# Minibinder variants against a Cro/Cl family transcriptional regulator

The target is a Cro/Cl family transcriptional regulator from Actinomycetes.

Target sequence: MRRDTDYTWHLAELMARNGMHNSTDLAPHLVERGINLSAAQIWRLVKQRPERISLPVLAAICDVFKCTPADLITVTAVDAALTRAVNAAPRYDAPDSKARPRRARVTRDD

Starting binder, the first template: SNNYYYEDRYFRMTIQYKDGSTKTKELSSKDDKYGVPGPKSFDEMIAFAEDLIKENKDIVEILVEELPPEELQ

Computed backbone of the complex, before any changes:
């Protein structure tokens, strides 16, 4: 029997419980622990679930929230119907059909 | 179980503040030692810029540009 695994990333929930309502609120806490992620990296870490993360970053997050990795990541596993890797639906399909640079202005209001 | 490589994307974000100053940042989707990439698409860059504006009342606008990969070489 094959096993399907999945996970849920709870960083945004932990941040909200600790009064951190903006992704940028996490940065100084990580800097205190030697982790110098850019604002964009932190935004992505909070708003998107990561597929990978270095253990130093994981440890730093756990220390910020005084938690364990199990508080950040809920893991599930079920016995799967026979769904093979041959039906691989890539999660990271990079669109390479665009040839031209894009540009856009993002404004306040309205 | 194969390698999960993405074509690297490169962006420039020019932030204009109420006091007339500007700040320019270049970003990429490249992996680093932390394993946390930056935005992987233009749409992610727009969403990031929108959140920056919501979080920072001093920002008037942000110009987001996608750069060709060779321009950053």
């Amino acid at each position: 029997m094959r096993r399907d695994t999945d996970y849920t990333w709870h960083l945004a929930e932990l941040m909200a419980r600790n009064g951190m309502h903006n992704s940028t609120d996490l940065a100084p806490h990580l800097v205190e622990r030697g982790i110098n992620l850019s604002a964009a990296q932190i935004w992505r870490l909070v708003k998107q679930r990561p597929e990978r993360i270095s253990l130093p970053v994981l440890a730093a997050i756990c220390d910020v929230f005084k938690c364990t990795p199990a508080d950040l990541i809920t893991v599930t596993a079920v016995d799967a119907a026979l769904t093979r890797a041959v039906n691989a639906a890539p999660r990271y399909d990079a669109p390479d059909s665009k040839a031209r640079p894009r540009r856009a202005r993002v404004t306040r209001d309205d | 179980s194969n390698n999960y490589y993405y074509e690297d994307r490169y962006f420039r974000m020019t932030i204009q503040y109420k006091d007339g100053s500007t700040k320019t940042k270049e970003l990429s989707s490249k992996d680093d030692k932390y394993g946390v990439p930056g935005p992987k698409s233009f749409d992610e860059m727009i969403a990031f810029a929108e959140d920056l504006i919501k979080e920072n009342k001093d920002i008037v606008e942000i110009l987001v540009e996608e750069l060709p990969p060779e321009e950053l070489q």

Every structure and outcome here reflects a computed prediction, not a laboratory measurement.

## Binder loop and edge strand

K40F with V64Y appears, in prediction, to impair binding severely. Binder loop residue 40 still rests against target R44, now without a like charge, and strand residue Y64 keeps its backbone hydrogen bond to target A104 while adding side-chain contact. Nearby, binder F42 loses target R102 and R103. The tyrosine may crowd this patch, though either mutation could be responsible.

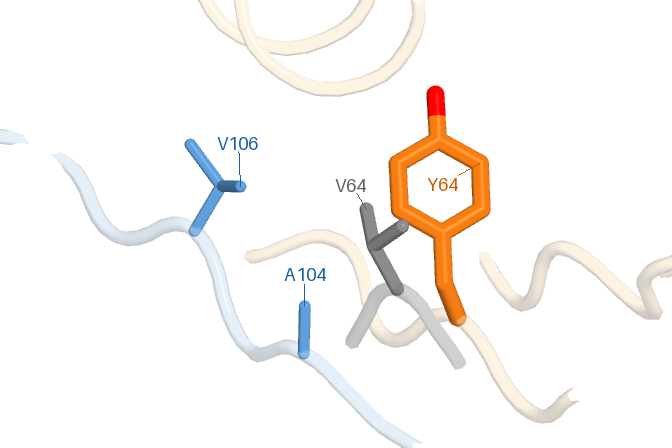
V64Y beside target A104 and V106, with the old side chain gray, the new one orange and target residues blue. These views use one predicted model apiece and draw its polar contacts as dashes; the text counts only contacts that most of the models share.

In silico, the affinity of the Y34Q/E44L variant falls far below the template's. In the binder loop, Q34 gives up the tyrosine's contacts with target I35, N36 and V57, along with one hydrogen bond to S54. On the binder helix, L44 still touches target W43 but cannot form the salt bridge to R44. Two parts of the interface are thus disturbed at once.

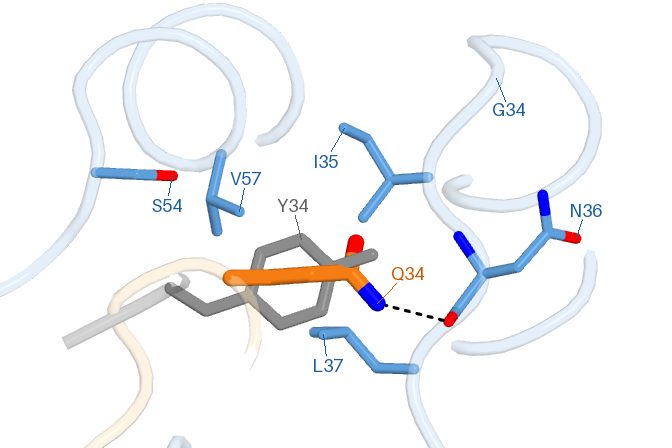
Y34Q with target G34, I35, N36, L37, S54 and V57.

For P37A, predicted binding shows a gain over the template. Proline and alanine alike only graze target Q41 and R44, and no new contact explains the result. Removing the proline ring may let the binder loop settle more comfortably. P37A is carried forward.

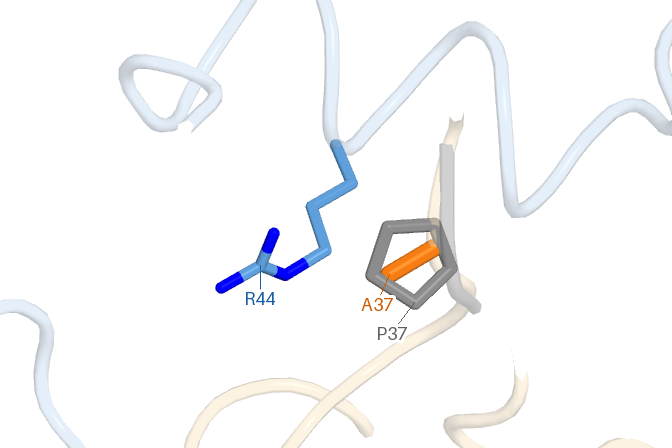
P37A near target R44.

Computed for E66D: weaker binding. This binder strand residue keeps its backbone hydrogen bond to target R102, and the shorter acid now also lies against that arginine. Farther away, binder D32 takes over the target R52 salt bridge from D31 and loses its hydrogen bond to target Q41. Aspartate generally favors strands less than glutamate does, which may contribute.

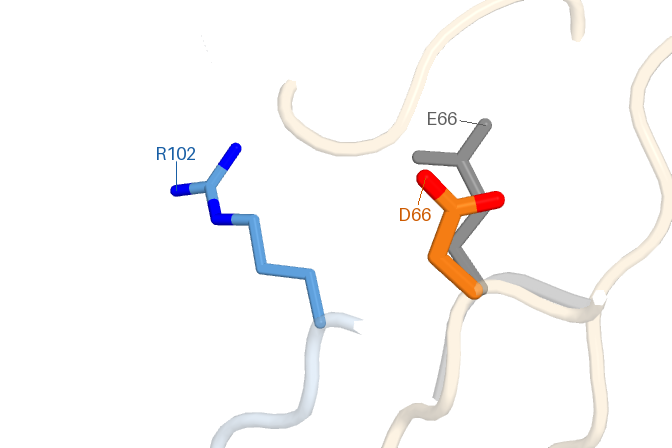
E66D beside target R102.

With I59L installed, the design is expected to be an inferior binder. Either residue, in the loop before the binder's edge strand, hydrogen bonds to target R108 through its backbone. The only contact lost is a distant one, between binder E44 and target Q48, so the cause is unclear.

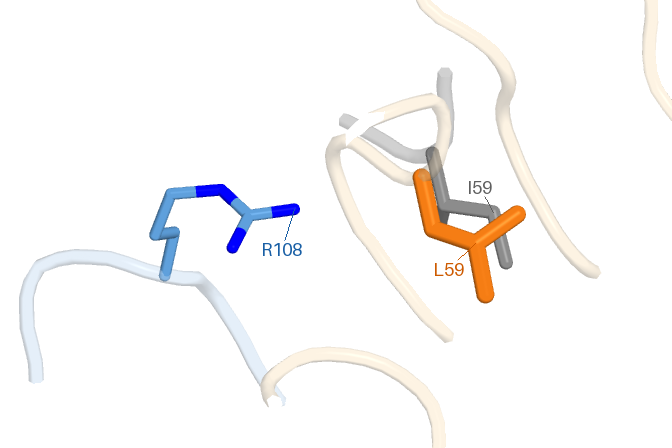
I59L beside target R108.

## Binder helix and its approaches

S41P with E50P appears to impair predicted binding drastically, and no reliable bound structure emerges. Binder S41, just before the helix, has no consistent target contact in the template, and E50 only brushes target V106. Proline at 50 removes a backbone hydrogen bond donor in mid-helix, so distortion of the binder itself is plausible.

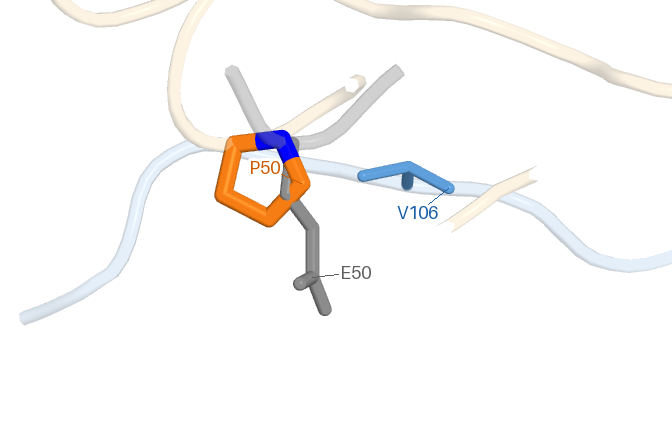
E50P near target V106, with the variant overlaid on the earlier design's pose.

In silico, affinity declines for the L27I/P39V variant. I27, on the binder's second strand, gains contact with target A40, while V39 in the loop largely loses the contact proline makes there. The trade may be a poor one because proline also restrains the loop leading into the helix.

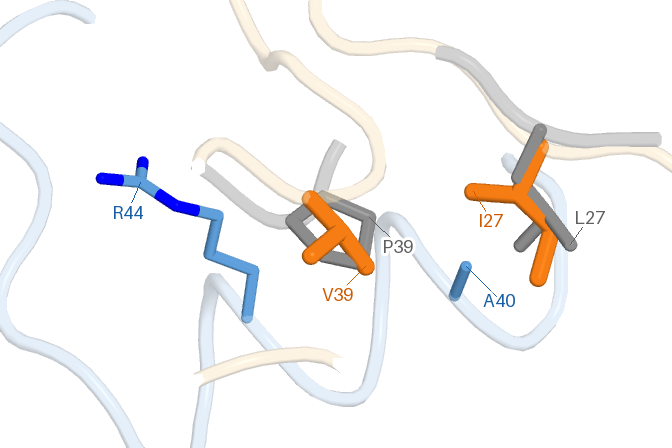
P39V and L27I with target A40 and R44.

The prediction for P39Y with E55N is a large loss relative to the template. Binder P39 normally sits against target A40, and E55, at the helix end, against target N22. The variant cannot be placed on the target with confidence, so its contacts are unknown. Tyrosine may be too large for the proline's place.

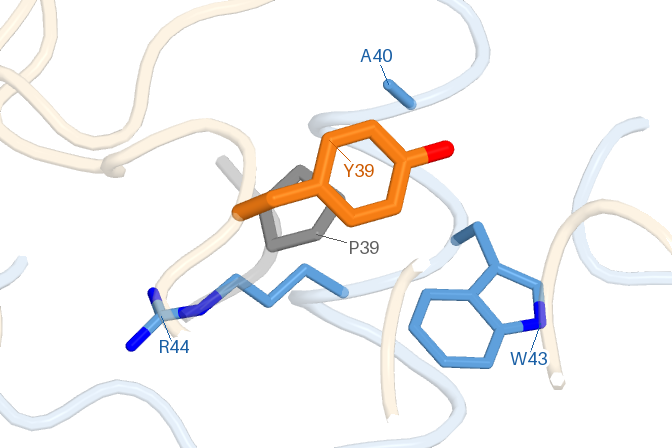
P39Y with target A40, W43 and R44.

Computed for D43N with E65L: reduced affinity. N43 removes a like-charge pairing between the binder helix and target D93, and strand residue L65 touches target R103 as glutamate does. Neither looks harmful locally, although leucine gives up a charge suited to this arginine-rich stretch. The binder loop also shifts, losing hydrogen bonds from D32 to target Q41 and from Y34 to target N36.

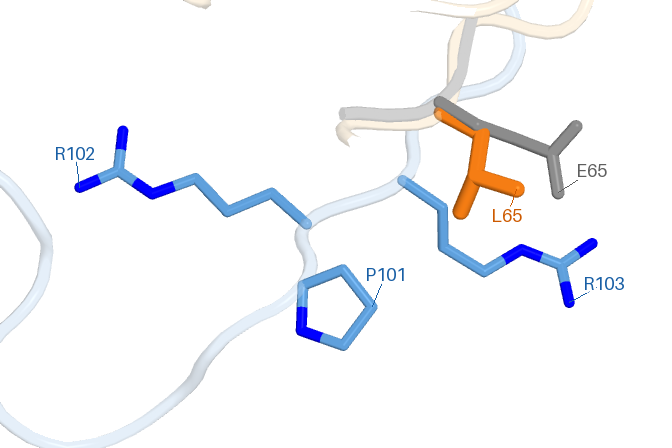
E65L with target P101, R102 and R103.

## Loop at target N36, R52 and S54

With Y34N and A37Q installed, the model predicts a superior binder. Binder N34 lies against fewer target residues than tyrosine but retains L37, V57 and the hydrogen bonds to N36 and S54. Q37 reaches target R52, which alanine does not. Binder P39 also gains target W43, and binder K40 forms a salt bridge with target E51. The loop seems better seated, though the credit cannot be divided. Both mutations enter the template.

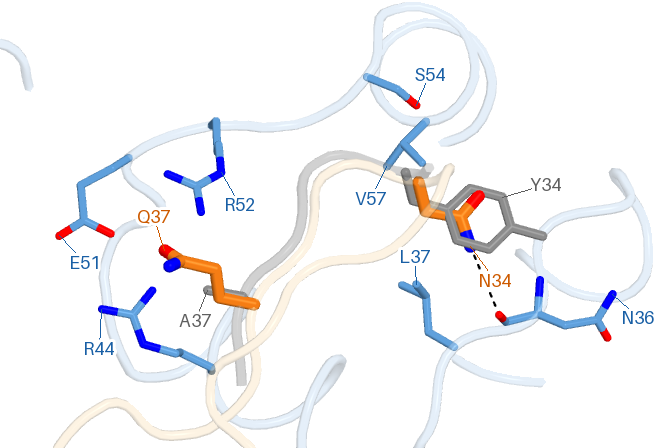
Y34N and A37Q with target N36, L37, R44, E51, R52, S54 and V57.

## Contacts along the target's helices and strand

E55R with E66P appears to weaken modelled binding. R55, at the binder's helix end, adds a hydrogen bond to target N22, but P66 loses the backbone bond to target R102, consistent with proline's lack of an amide hydrogen. Binder D51 also loses its hydrogen bond to target W43 and its salt bridge to K47. These losses probably outweigh the new bond.

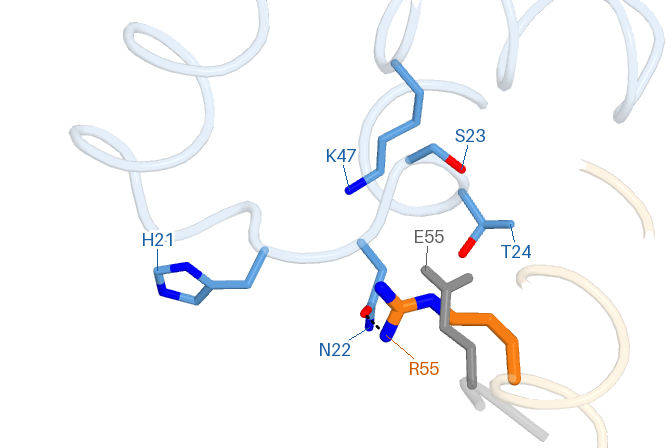
E55R with target H21, N22, S23, T24 and K47.

In silico, the Y5F/E44I variant's affinity drops sharply. F5, near the binder's N-terminus, no longer holds contact with target Y92. I44 keeps target W43 and Q48 but, like leucine earlier, forfeits the R44 salt bridge. Binder N34 and V36 also lose hydrogen bonds to target N36 and Q41. Hydrophobic contact seems a poor substitute for the charge pair, although Y5F may share the blame.

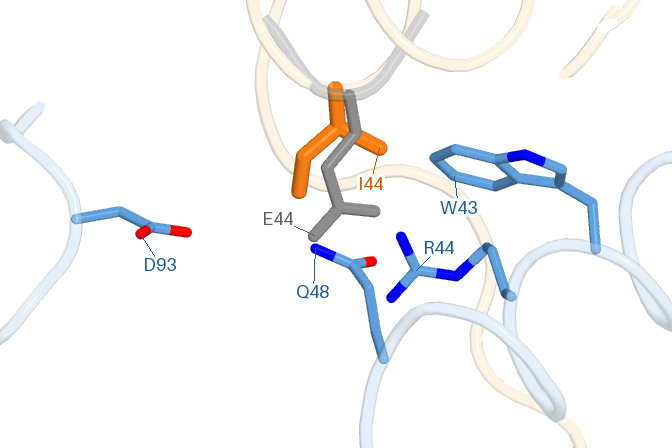
E44I with target W43, R44, Q48 and D93.

For N34M with E66Q, the computed result is a large loss. Binder M34 keeps its backbone bonds to target S54 and gains I35, but loses L37 and the hydrogen bond to N36, which methionine's side chain is ill suited to make. Q66 adds contacts with target R102 while giving up its negative charge. Binder D51 loses its salt bridge to target K47, and no single cause stands out.

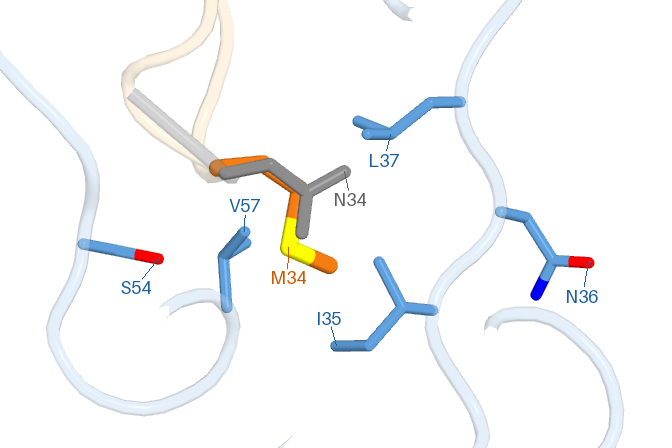
N34M with target I35, N36, L37, S54 and V57.

Computed for E44D with I46S: much weaker binding. On the binder helix, D44 preserves the target R44 salt bridge but no longer reaches Q48, and small, polar S46 loses isoleucine's hydrophobic contact with target V106. Binder P39 also leaves target A40 and W43. The salt bridge alone is evidently not enough in this variant, and both new residues may also destabilize the helix.

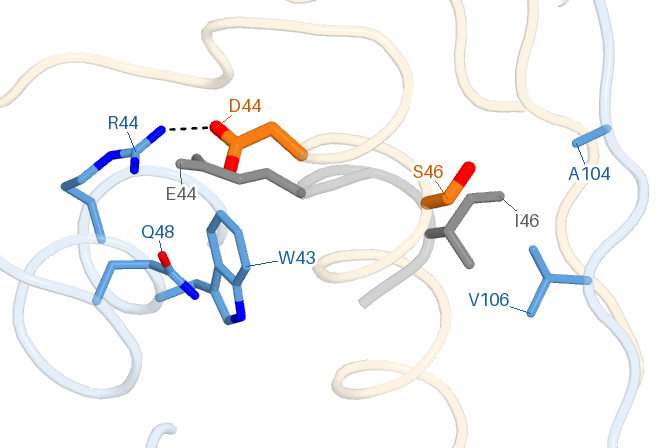
E44D and I46S with target W43, R44, Q48, A104 and V106.

## Rim of the interface and strand pairing

With L27E and K33L installed, the binder is expected to hold the target less well. Binder E27 gains contact with target A40, while loop residue L33, like lysine, hardly meets target S54. Binder K57 ends up near the like charge of target R108. Placing an acid against a nonpolar alanine may be costly, but the contacts say little.

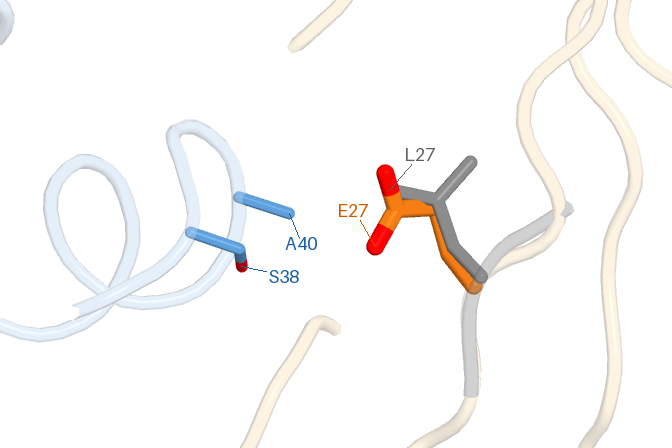
L27E with target S38 and A40.

I59Y appears to have little or no effect on predicted binding. The binder's backbone hydrogen bond to target R108 persists, and binder E61 regains side-chain contact with target R105. Since leucine does worse here while the larger tyrosine is tolerated, size alone does not explain this position. The template keeps isoleucine.

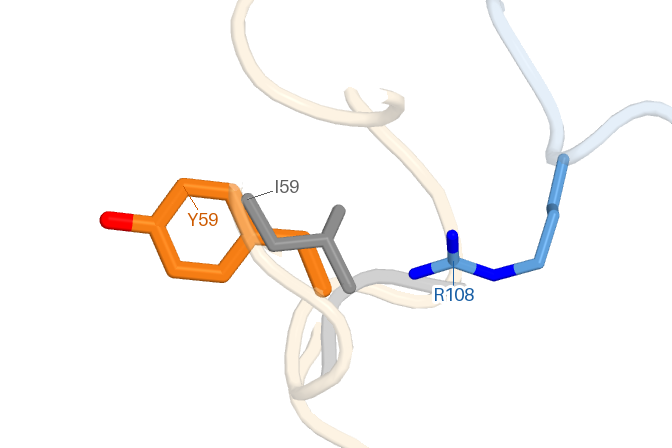
I59Y beside target R108.

In silico, affinity falls steeply for the K40N/I62W variant. Binder N40 loses the salt bridge to target E51 and most of its contact with R44. W62 pairs its backbone with target A104 rather than V106, and neighboring binder L63 loses target R105. The bulky ring may push the strands out of register, adding to the cost of the lost charge pair.

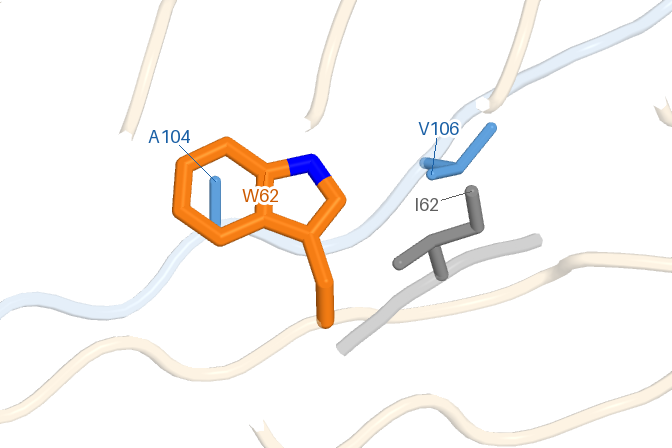
I62W with target A104 and V106.

Modelled binding of L27F with F42M shows a loss relative to the template. F27 is another replacement at this binder position that gains target A40 without an overall benefit. At the start of the binder helix, M42 keeps target R103 and A104 but loses R102. A flat aromatic ring may cover this stretch better than flexible methionine, though F42M is not tested alone.

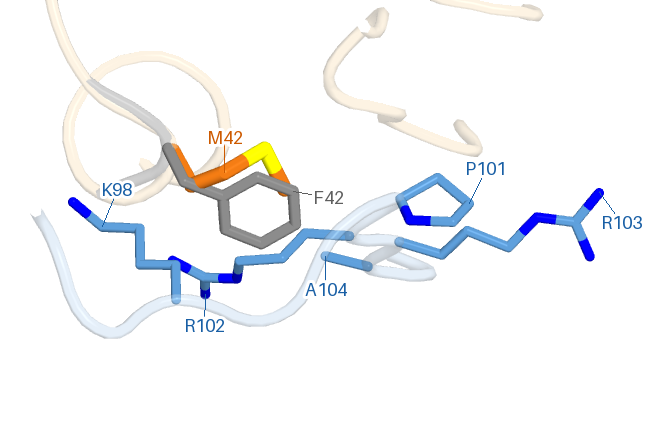
F42M with target K98, P101, R102, R103 and A104.

Computed for D32N: weaker binding. Aspartate in the binder loop hydrogen bonds to target Q41, whereas the similarly sized asparagine only skims N36, L37 and Q41. Binder L63 also loses target R105 as E61 gains contact with it. With no second mutation involved, the result suggests that the carboxylate matters, probably as the stronger hydrogen bond acceptor.

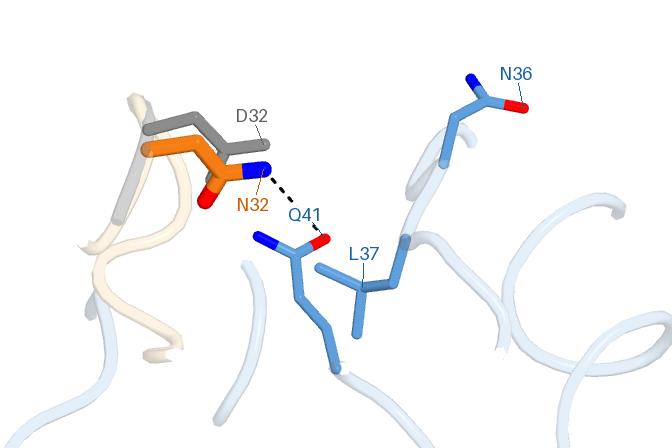
D32N with target N36, L37 and Q41.

## Final design and the target's preferences

The best design carries Y34N and P37Q, the latter reached through alanine. It is predicted to bind far better than the starting binder, with a confidently modelled interface.

Final sequence: SNNYYYEDRYFRMTIQYKDGSTKTKELSSKDDKNGVQGPKSFDEMIAFAEDLIKENKDIVEILVEELPPEELQ

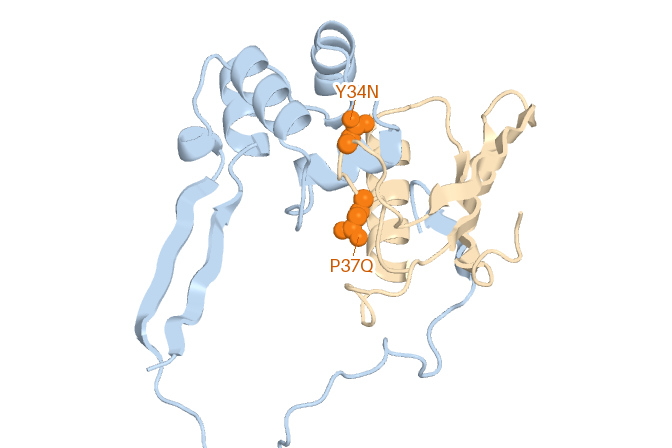
The final complex, with the target pale blue, the binder pale orange and side chains that differ from the start as orange spheres.

In the binder loop, the predictions favor polar side chains: D32 for target Q41, and N34 with Q37 for target N36, S54 and R52. V36 and P39 supply compact nonpolar contact, while D31 and K40 pair with target R52 and E51.

On the helix, they favor retaining acids at 44 and 51 for target R44 and K47, with A47 and F48 against target W43, aromatic F42 along target R102 to A104, and hydrophobic I46 on target V106. The edge strand pairs through the backbone of binder residues 62, 64 and 66, with isoleucine, valine and glutamate the preferred side chains among those tried.

The predictions argue against proline within the helix or at 66, large aromatics at 39, 62 or 64, and hydrophobic replacements for E44, although all of these lessons come from double mutations. Single mutations argue against D32N, I59L and E66D. Extra contacts alone, such as those from binder position 27 to target A40, are no sign of tighter predicted binding.